Mutating a nanobody against a Paenibacillus heme-degrading domain-containing protein

Target sequence: MKDDQMLLDSLLQEEEDLQFSQFTHNTAVLIGMKIVEKALKDNSPMVISIQKNGQQLFYSKLDGATMDNDLWIKRKNKVVEHFNHSSYYMNVLFKTTQTTIESYFLDRKDFGVEPGAFPIIVKDVGIIGTITVSGVPGEGEDHKIITAVLKEMLQ

Starting nanobody, numbered sequentially along the chain: QVQLQESGGGLVQAGGSLRLSCAASGRTKFIKLMGWFRQAPGTEREFVAAISWSDGSTYYADSVKGRFTISIDKAKNTVYLQMNSLKPEDTAVYYCAASHHDFYNGLFIYWGQGTQVTVSS

Backbone model:
Amino acid sequence: MKDDQMLLDSLLQEEEDLQFSQFTHNTAVLIGMKIVEKALKDNSPMVISIQKNGQQLFYSKLDGATMDNDLWIKRKNKVVEHFNHSSYYMNVLFKTTQTTIESYFLDRKDFGVEPGAFPIIVKDVGIIGTITVSGVPGEGEDHKIITAVLKEMLQ
Amino acid sequence: QVQLQESGGGLVQAGGSLRLSCAASGRTKFIKLMGWFRQAPGTEREFVAAISWSDGSTYYADSVKGRFTISIDKAKNTVYLQMNSLKPEDTAVYYCAASHHDFYNGLFIYWGQGTQVTVSS
């Protein structure tokens, strides 16, 4: 309970800290390449998708990823698009408050409230897209590989 | 870590008034909504009132509308519930609650310990 409250606070702080002054198509490709590089070094399975304003700017699948991971990319994206927060934040929030996706009249088939999708936030504009990962082993690791790269690029 | 401390509960005669206070401390940066719930023995916790920290919008349960008023003092990080025209059915433990959101069906994540309000006939 209190550990979950601390995690919720830190996930919101990440969204405040990891914002862009501008975000171009080449920005997305650079982020995608860095995330793929990290996963290859770790021999990790992974699918990554980066979308801006509905346009697919980067998509890659590594060994060990399955078609189920492609479905998870779509389901995680819809969470960010609907709630305007990372899917990790929403996952912890729903668990902490004992809330379900169905209580919002949404279908669990379309909305996967699990870590691994992060909003692309442009200062003074808001959310313009998503960076989404599926298939990295370990709790929260799909989210952490994203934020690690963003910290390297934005700090 | 947000900590919520209620005060102001007590015993009052029907028709009387009480004012509850809830002071928020700790990392209050992301709080956007504060409010009150109540629970009588053998019942589920029920929503009473809430106020948006960002724009001051207020929300009331039908059972208290017109009798209770919620307000905030941002400088003190404190929310107040003025309870007028109290009835025996208002008897309950009153809980202060806070959320990072002011839209999502009261997804309240921080809770106080509660303060007893008893309205005698």

Every structure here is a prediction, and every outcome is computed from those structures rather than measured.

Would you expect F30Y, in CDR1, to help this binder engage the target?

Result: No, it should greatly hinder engagement. The binder's F30 rests against target D9, L12 and Q13, whereas the mutant has no reliable predicted pose. Tyrosine adds only a hydroxyl, which suggests a closely fitted site. The starting sequence remains the working design.

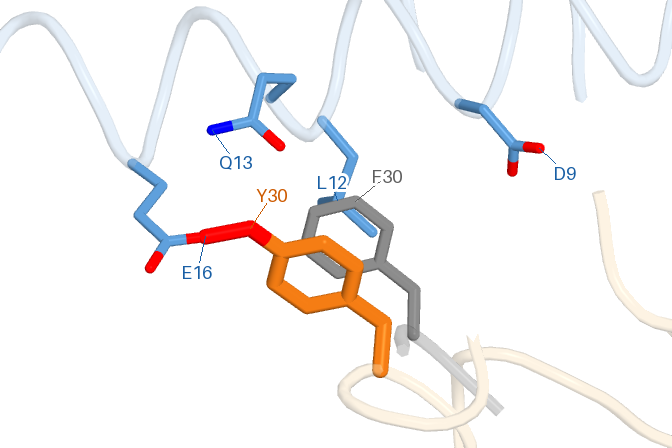
F30Y beside target D9, L12, Q13 and E16, with the old side chain gray, the new one orange and target residues blue. Throughout, dashed lines are the polar contacts of just the one model drawn; a bond that most other predictions lack is treated as absent in the text.

Is I109M, in CDR3, harmful or helpful to the complex?

Result: Very harmful, by prediction. Binder I109 makes a backbone hydrogen bond to target Q5 and nestles against L8 and T96. Methionine is also hydrophobic, yet the mutant cannot be placed confidently, so isoleucine's compact, branched shape may matter. The mutation is dropped.

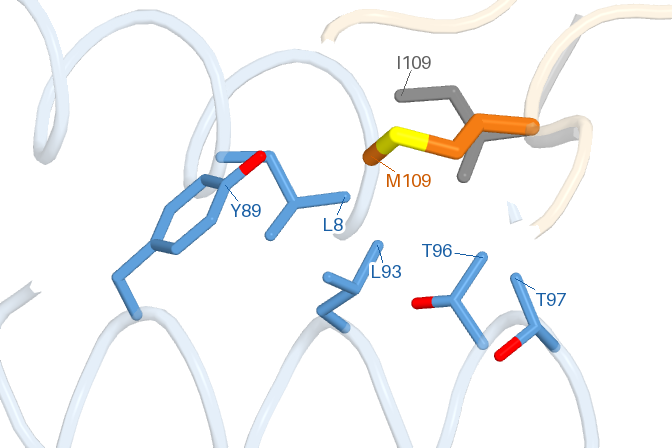
I109M overlaid on the earlier pose, near target L8, Y89, L93, T96 and T97.

Does predicted binding get worse or better with Y104P, in the binder's CDR3?

Result: Better, most likely. The binder's tyrosine leans on the target's own Y104, while proline makes no lasting contact. The contacts do not explain the gain, though proline may stiffen the loop in a useful shape. This mutant becomes the working design.

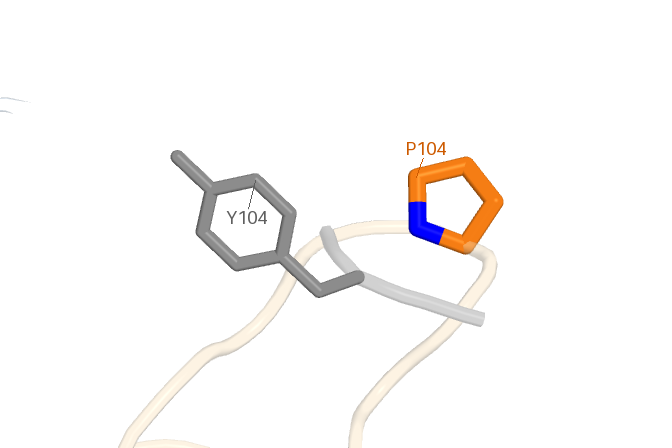
Y104P with the old binder overlaid on the new pose and no target residue close enough to draw.

Verdict on Y110L, at the end of CDR3?

Result: Strongly detrimental in the model. Binder Y110 lies against target Q5, and with leucine no dependable pose emerges. A flat ring may cover the glutamine in a way a branched side chain cannot. Tyrosine stays.

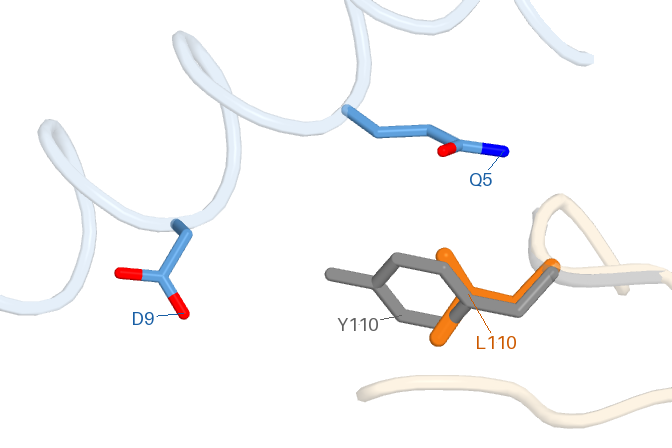
Y110L overlaid on the earlier pose, near target Q5 and D9.

Would you expect F103L with I109L, both in CDR3, to help engagement?

Result: No, they should hinder it severely. In the working design, F103 only grazes target Y104, while I109 holds Q5 through the backbone and touches L8. The mutant's placement is uncertain. Moving the branch at 109 could spoil the fit, but the two effects cannot be separated, and neither mutation is kept.

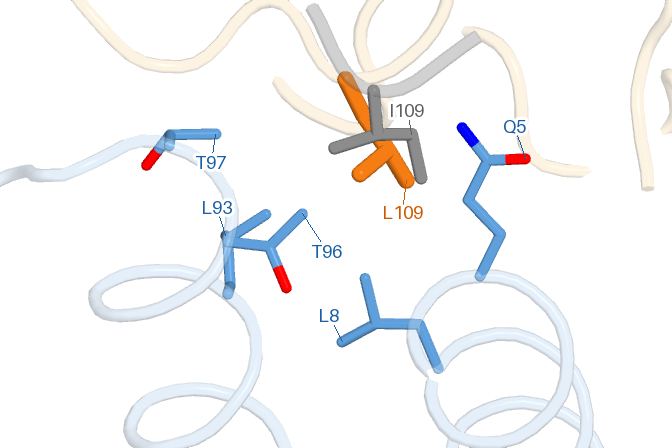
I109L among target Q5, L8, L93, T96 and T97.

Is L107W, in CDR3, harmful or helpful to the complex?

Result: Neither; the prediction is roughly neutral. Binder L107 sits on target L93, T97 and T99. Tryptophan keeps L93 and T97, loses T99, reaches F83, M90, F94 and Y104, and hydrogen-bonds to that tyrosine. This largely hydrophobic patch evidently has room for a big ring, but the wider contact brings no clear gain. Leucine stays.

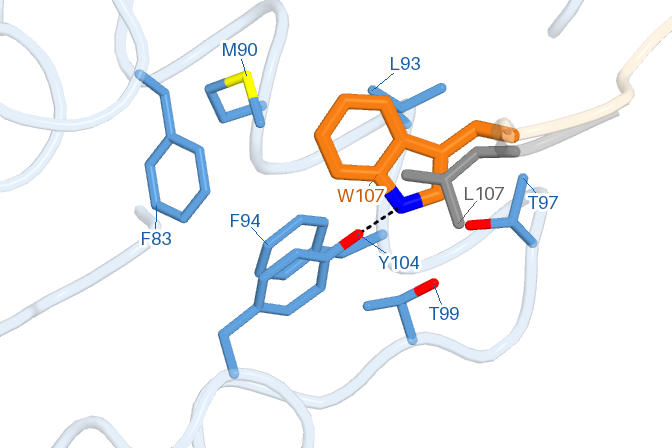
L107W among target F83, M90, L93, F94, T97, T99 and Y104.

Does predicted binding get worse or better with F103M and I109F together?

Result: Much worse, most likely. Binder F103's light touch on target Y104 and I109's contacts with Q5 and L8 give way to an unreliable pose. A ring at 109 may be too bulky, although the methionine could also contribute. Both are discarded.

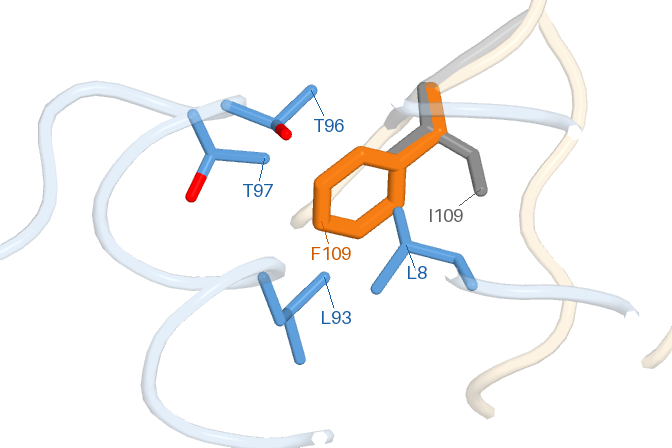
I109F overlaid on the earlier pose, near target L8, L93, T96 and T97.

Verdict on W53R, in CDR2?

Result: Predicted to be beneficial. Neither tryptophan nor arginine makes a stable contact with the target, so the contacts leave this unexplained. Trading a large hydrophobic ring for a charged side chain may act indirectly. W53R joins Y104P in the working design.

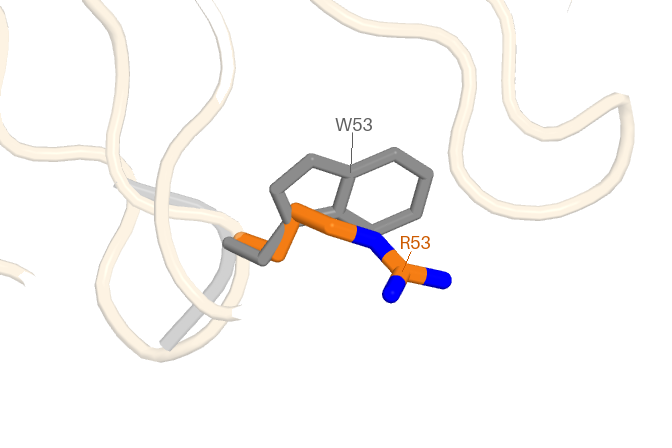
W53R, with no target residue close enough to draw.

Would you expect F30L with F103L to help engagement?

Result: No, they should hinder it badly. The binder gives up one ring lying on target D9, L12 and Q13 and another brushing Y104, and no convincing pose remains. The earlier sensitivity of position 30 makes F30L a suspect, though it is not tested alone. Both are set aside.

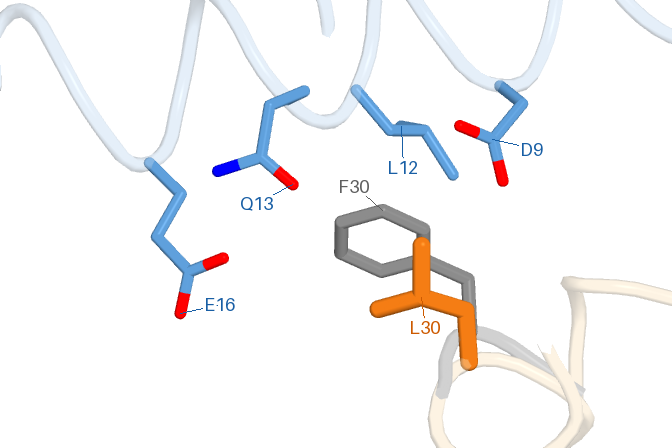
F30L overlaid on the earlier pose, near target D9, L12, Q13 and E16.

Is F30Y harmful or helpful now that the binder carries Y104P and W53R?

Result: Again predicted to be very harmful. F30 still lies on target D9, L12 and Q13, and tyrosine again leaves the pose unresolved. Gains elsewhere apparently do not offset a mismatch here, so phenylalanine stays.

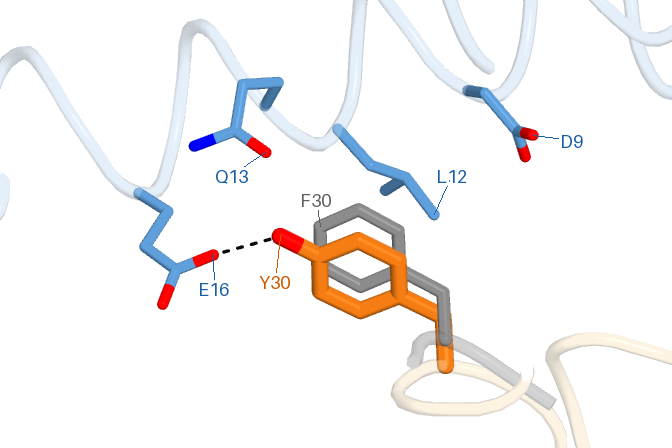
F30Y beside target D9, L12, Q13 and E16.

Does predicted binding get worse or better with F30K and L107V together?

Result: Far worse, most likely. Binder F30 covers target D9, L12 and Q13, and L107 meets L93, F94, T97 and T99, but the mutant finds no trustworthy pose. Lysine lacks the ring's flat face and valine has less reach than leucine, so either could be responsible. Neither is retained.

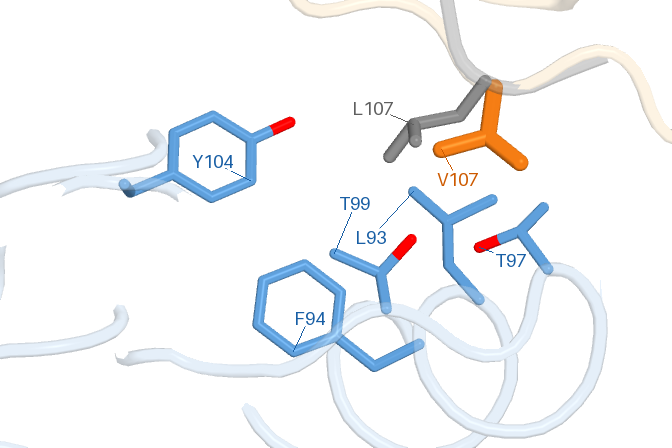
L107V overlaid on the earlier pose, near target L93, F94, T97, T99 and Y104.

Verdict on H100I, in CDR3?

Result: Strongly detrimental, by prediction. Binder H100 fits against target L8 and L12 and hydrogen-bonds to Y89. Isoleucine might suit the leucines, but its side chain cannot form that bond, which may be why the mutant has no settled pose. Histidine stays.

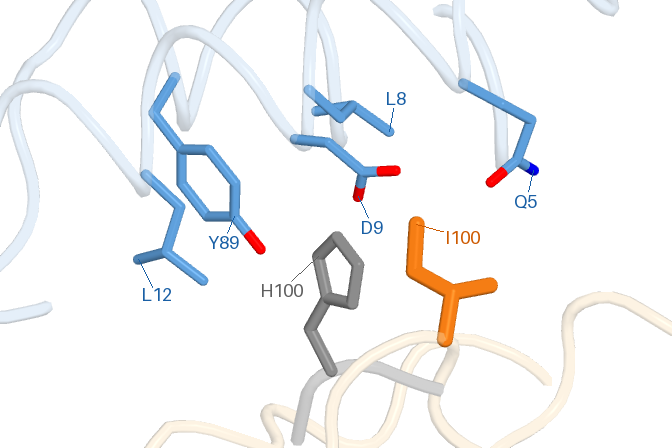
H100I among target Q5, L8, D9, L12 and Y89.

Would you expect F103W with N105G, both in CDR3, to help engagement?

Result: Yes, they should help. Where binder F103 just brushes target Y104, tryptophan settles against F83, H85 and M90, whose rings and methionine side chain suit a broad aromatic surface. Position 105 has no persistent contact before or after, though glycine may let the loop bend more easily. Neither can take sole credit, and both enter the working design.

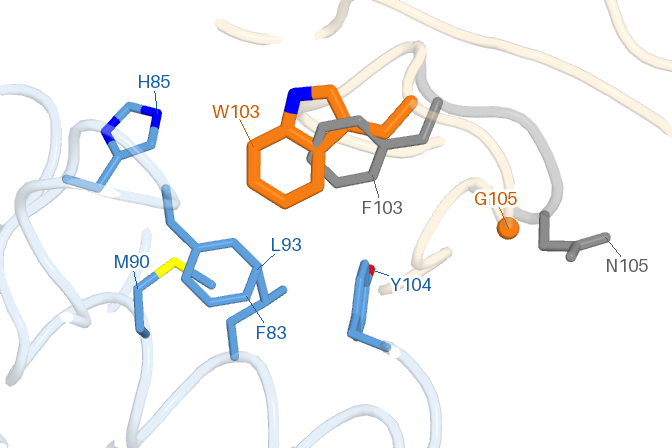
F103W and N105G, with target F83, H85, M90, L93 and Y104.

Is I109H harmful or helpful to the complex?

Result: Very harmful in the model. Binder I109's backbone bond to target Q5 and its packing against L8 and T96 give way to an uncertain pose. A polar ring is probably a poor match for a spot that seems to need isoleucine's shape. The mutation is dropped.

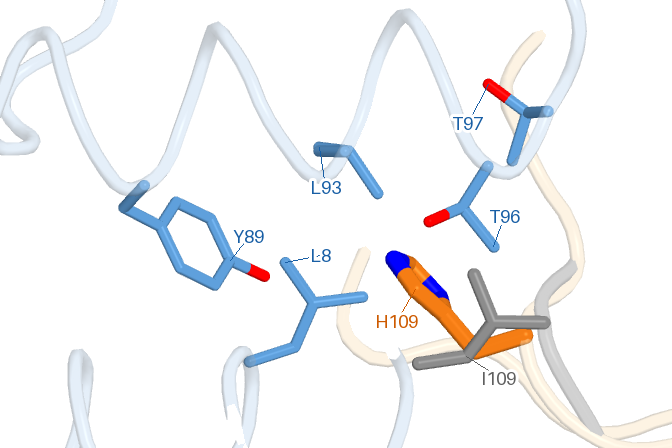
I109H overlaid on the earlier pose, near target L8, Y89, L93, T96 and T97.

Does predicted binding get worse or better with F108Y, in CDR3?

Result: Most likely neither. Both rings only skim target T97, so the added hydroxyl probably has little to gain or disturb. The working design keeps F108.

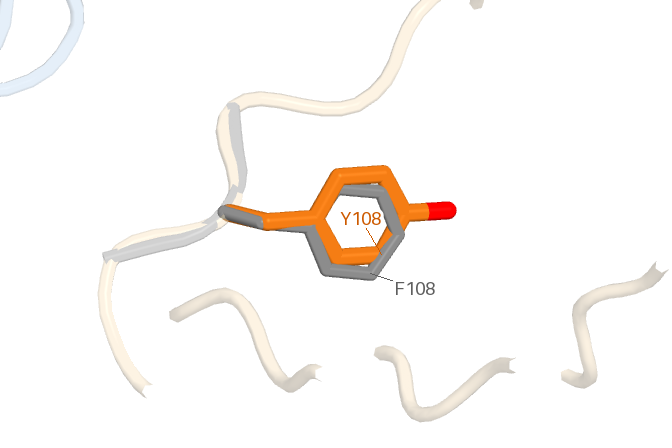
F108Y, with no target residue close enough to draw.

Verdict on Y110S?

Result: Predicted to be strongly detrimental. Serine keeps a hydroxyl but removes the binder ring that lies on target Q5, and no credible pose is found. Together with Y110L, this suggests the ring matters. Tyrosine stays.

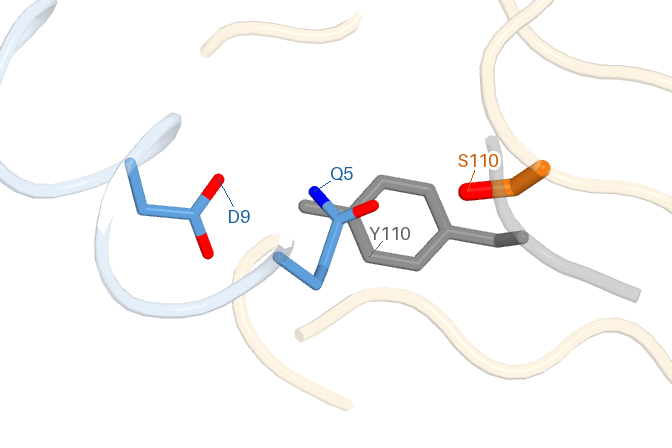
Y110S overlaid on the earlier pose, near target Q5 and D9.

The best design overall carries W53R, F103W, Y104P and N105G. It has a confidently modelled interface and is predicted to bind far better than the start.

Final sequence: QVQLQESGGGLVQAGGSLRLSCAASGRTKFIKLMGWFRQAPGTEREFVAAISRSDGSTYYADSVKGRFTISIDKAKNTVYLQMNSLKPEDTAVYYCAASHHDWPGGLFIYWGQGTQVTVSS

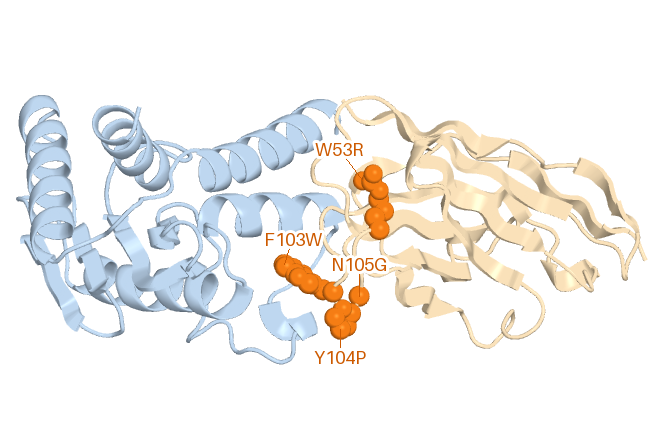
The final complex, with the target pale blue, the binder pale orange and the side chains that differ from the start as orange spheres.

What does this target want from a binder?

On its mostly helical surface, the predictions favor closely fitted side chains: binder F30 on target D9, L12 and Q13; I109 on L8 and T96, with a backbone bond to Q5; the ring of Y110 on Q5; and H100, which both packs on L8 and L12 and hydrogen-bonds to Y89. Binder R27 and K29 form salt bridges with target D9 and E16, and H101 meets H85 and Y89, though these three are untested.

The predictions leave more freedom elsewhere in the binder. Leucine and tryptophan serve about equally at 107, as do phenylalanine and tyrosine at 108. Tryptophan at 103, reaching target F83, H85 and M90, is favored together with glycine at 105, and P104 and R53 help without steady contact. The thing to avoid is replacing F30, H100, I109 or Y110: every mutant tried that alters one is predicted to bind far worse, even when the swap looks conservative.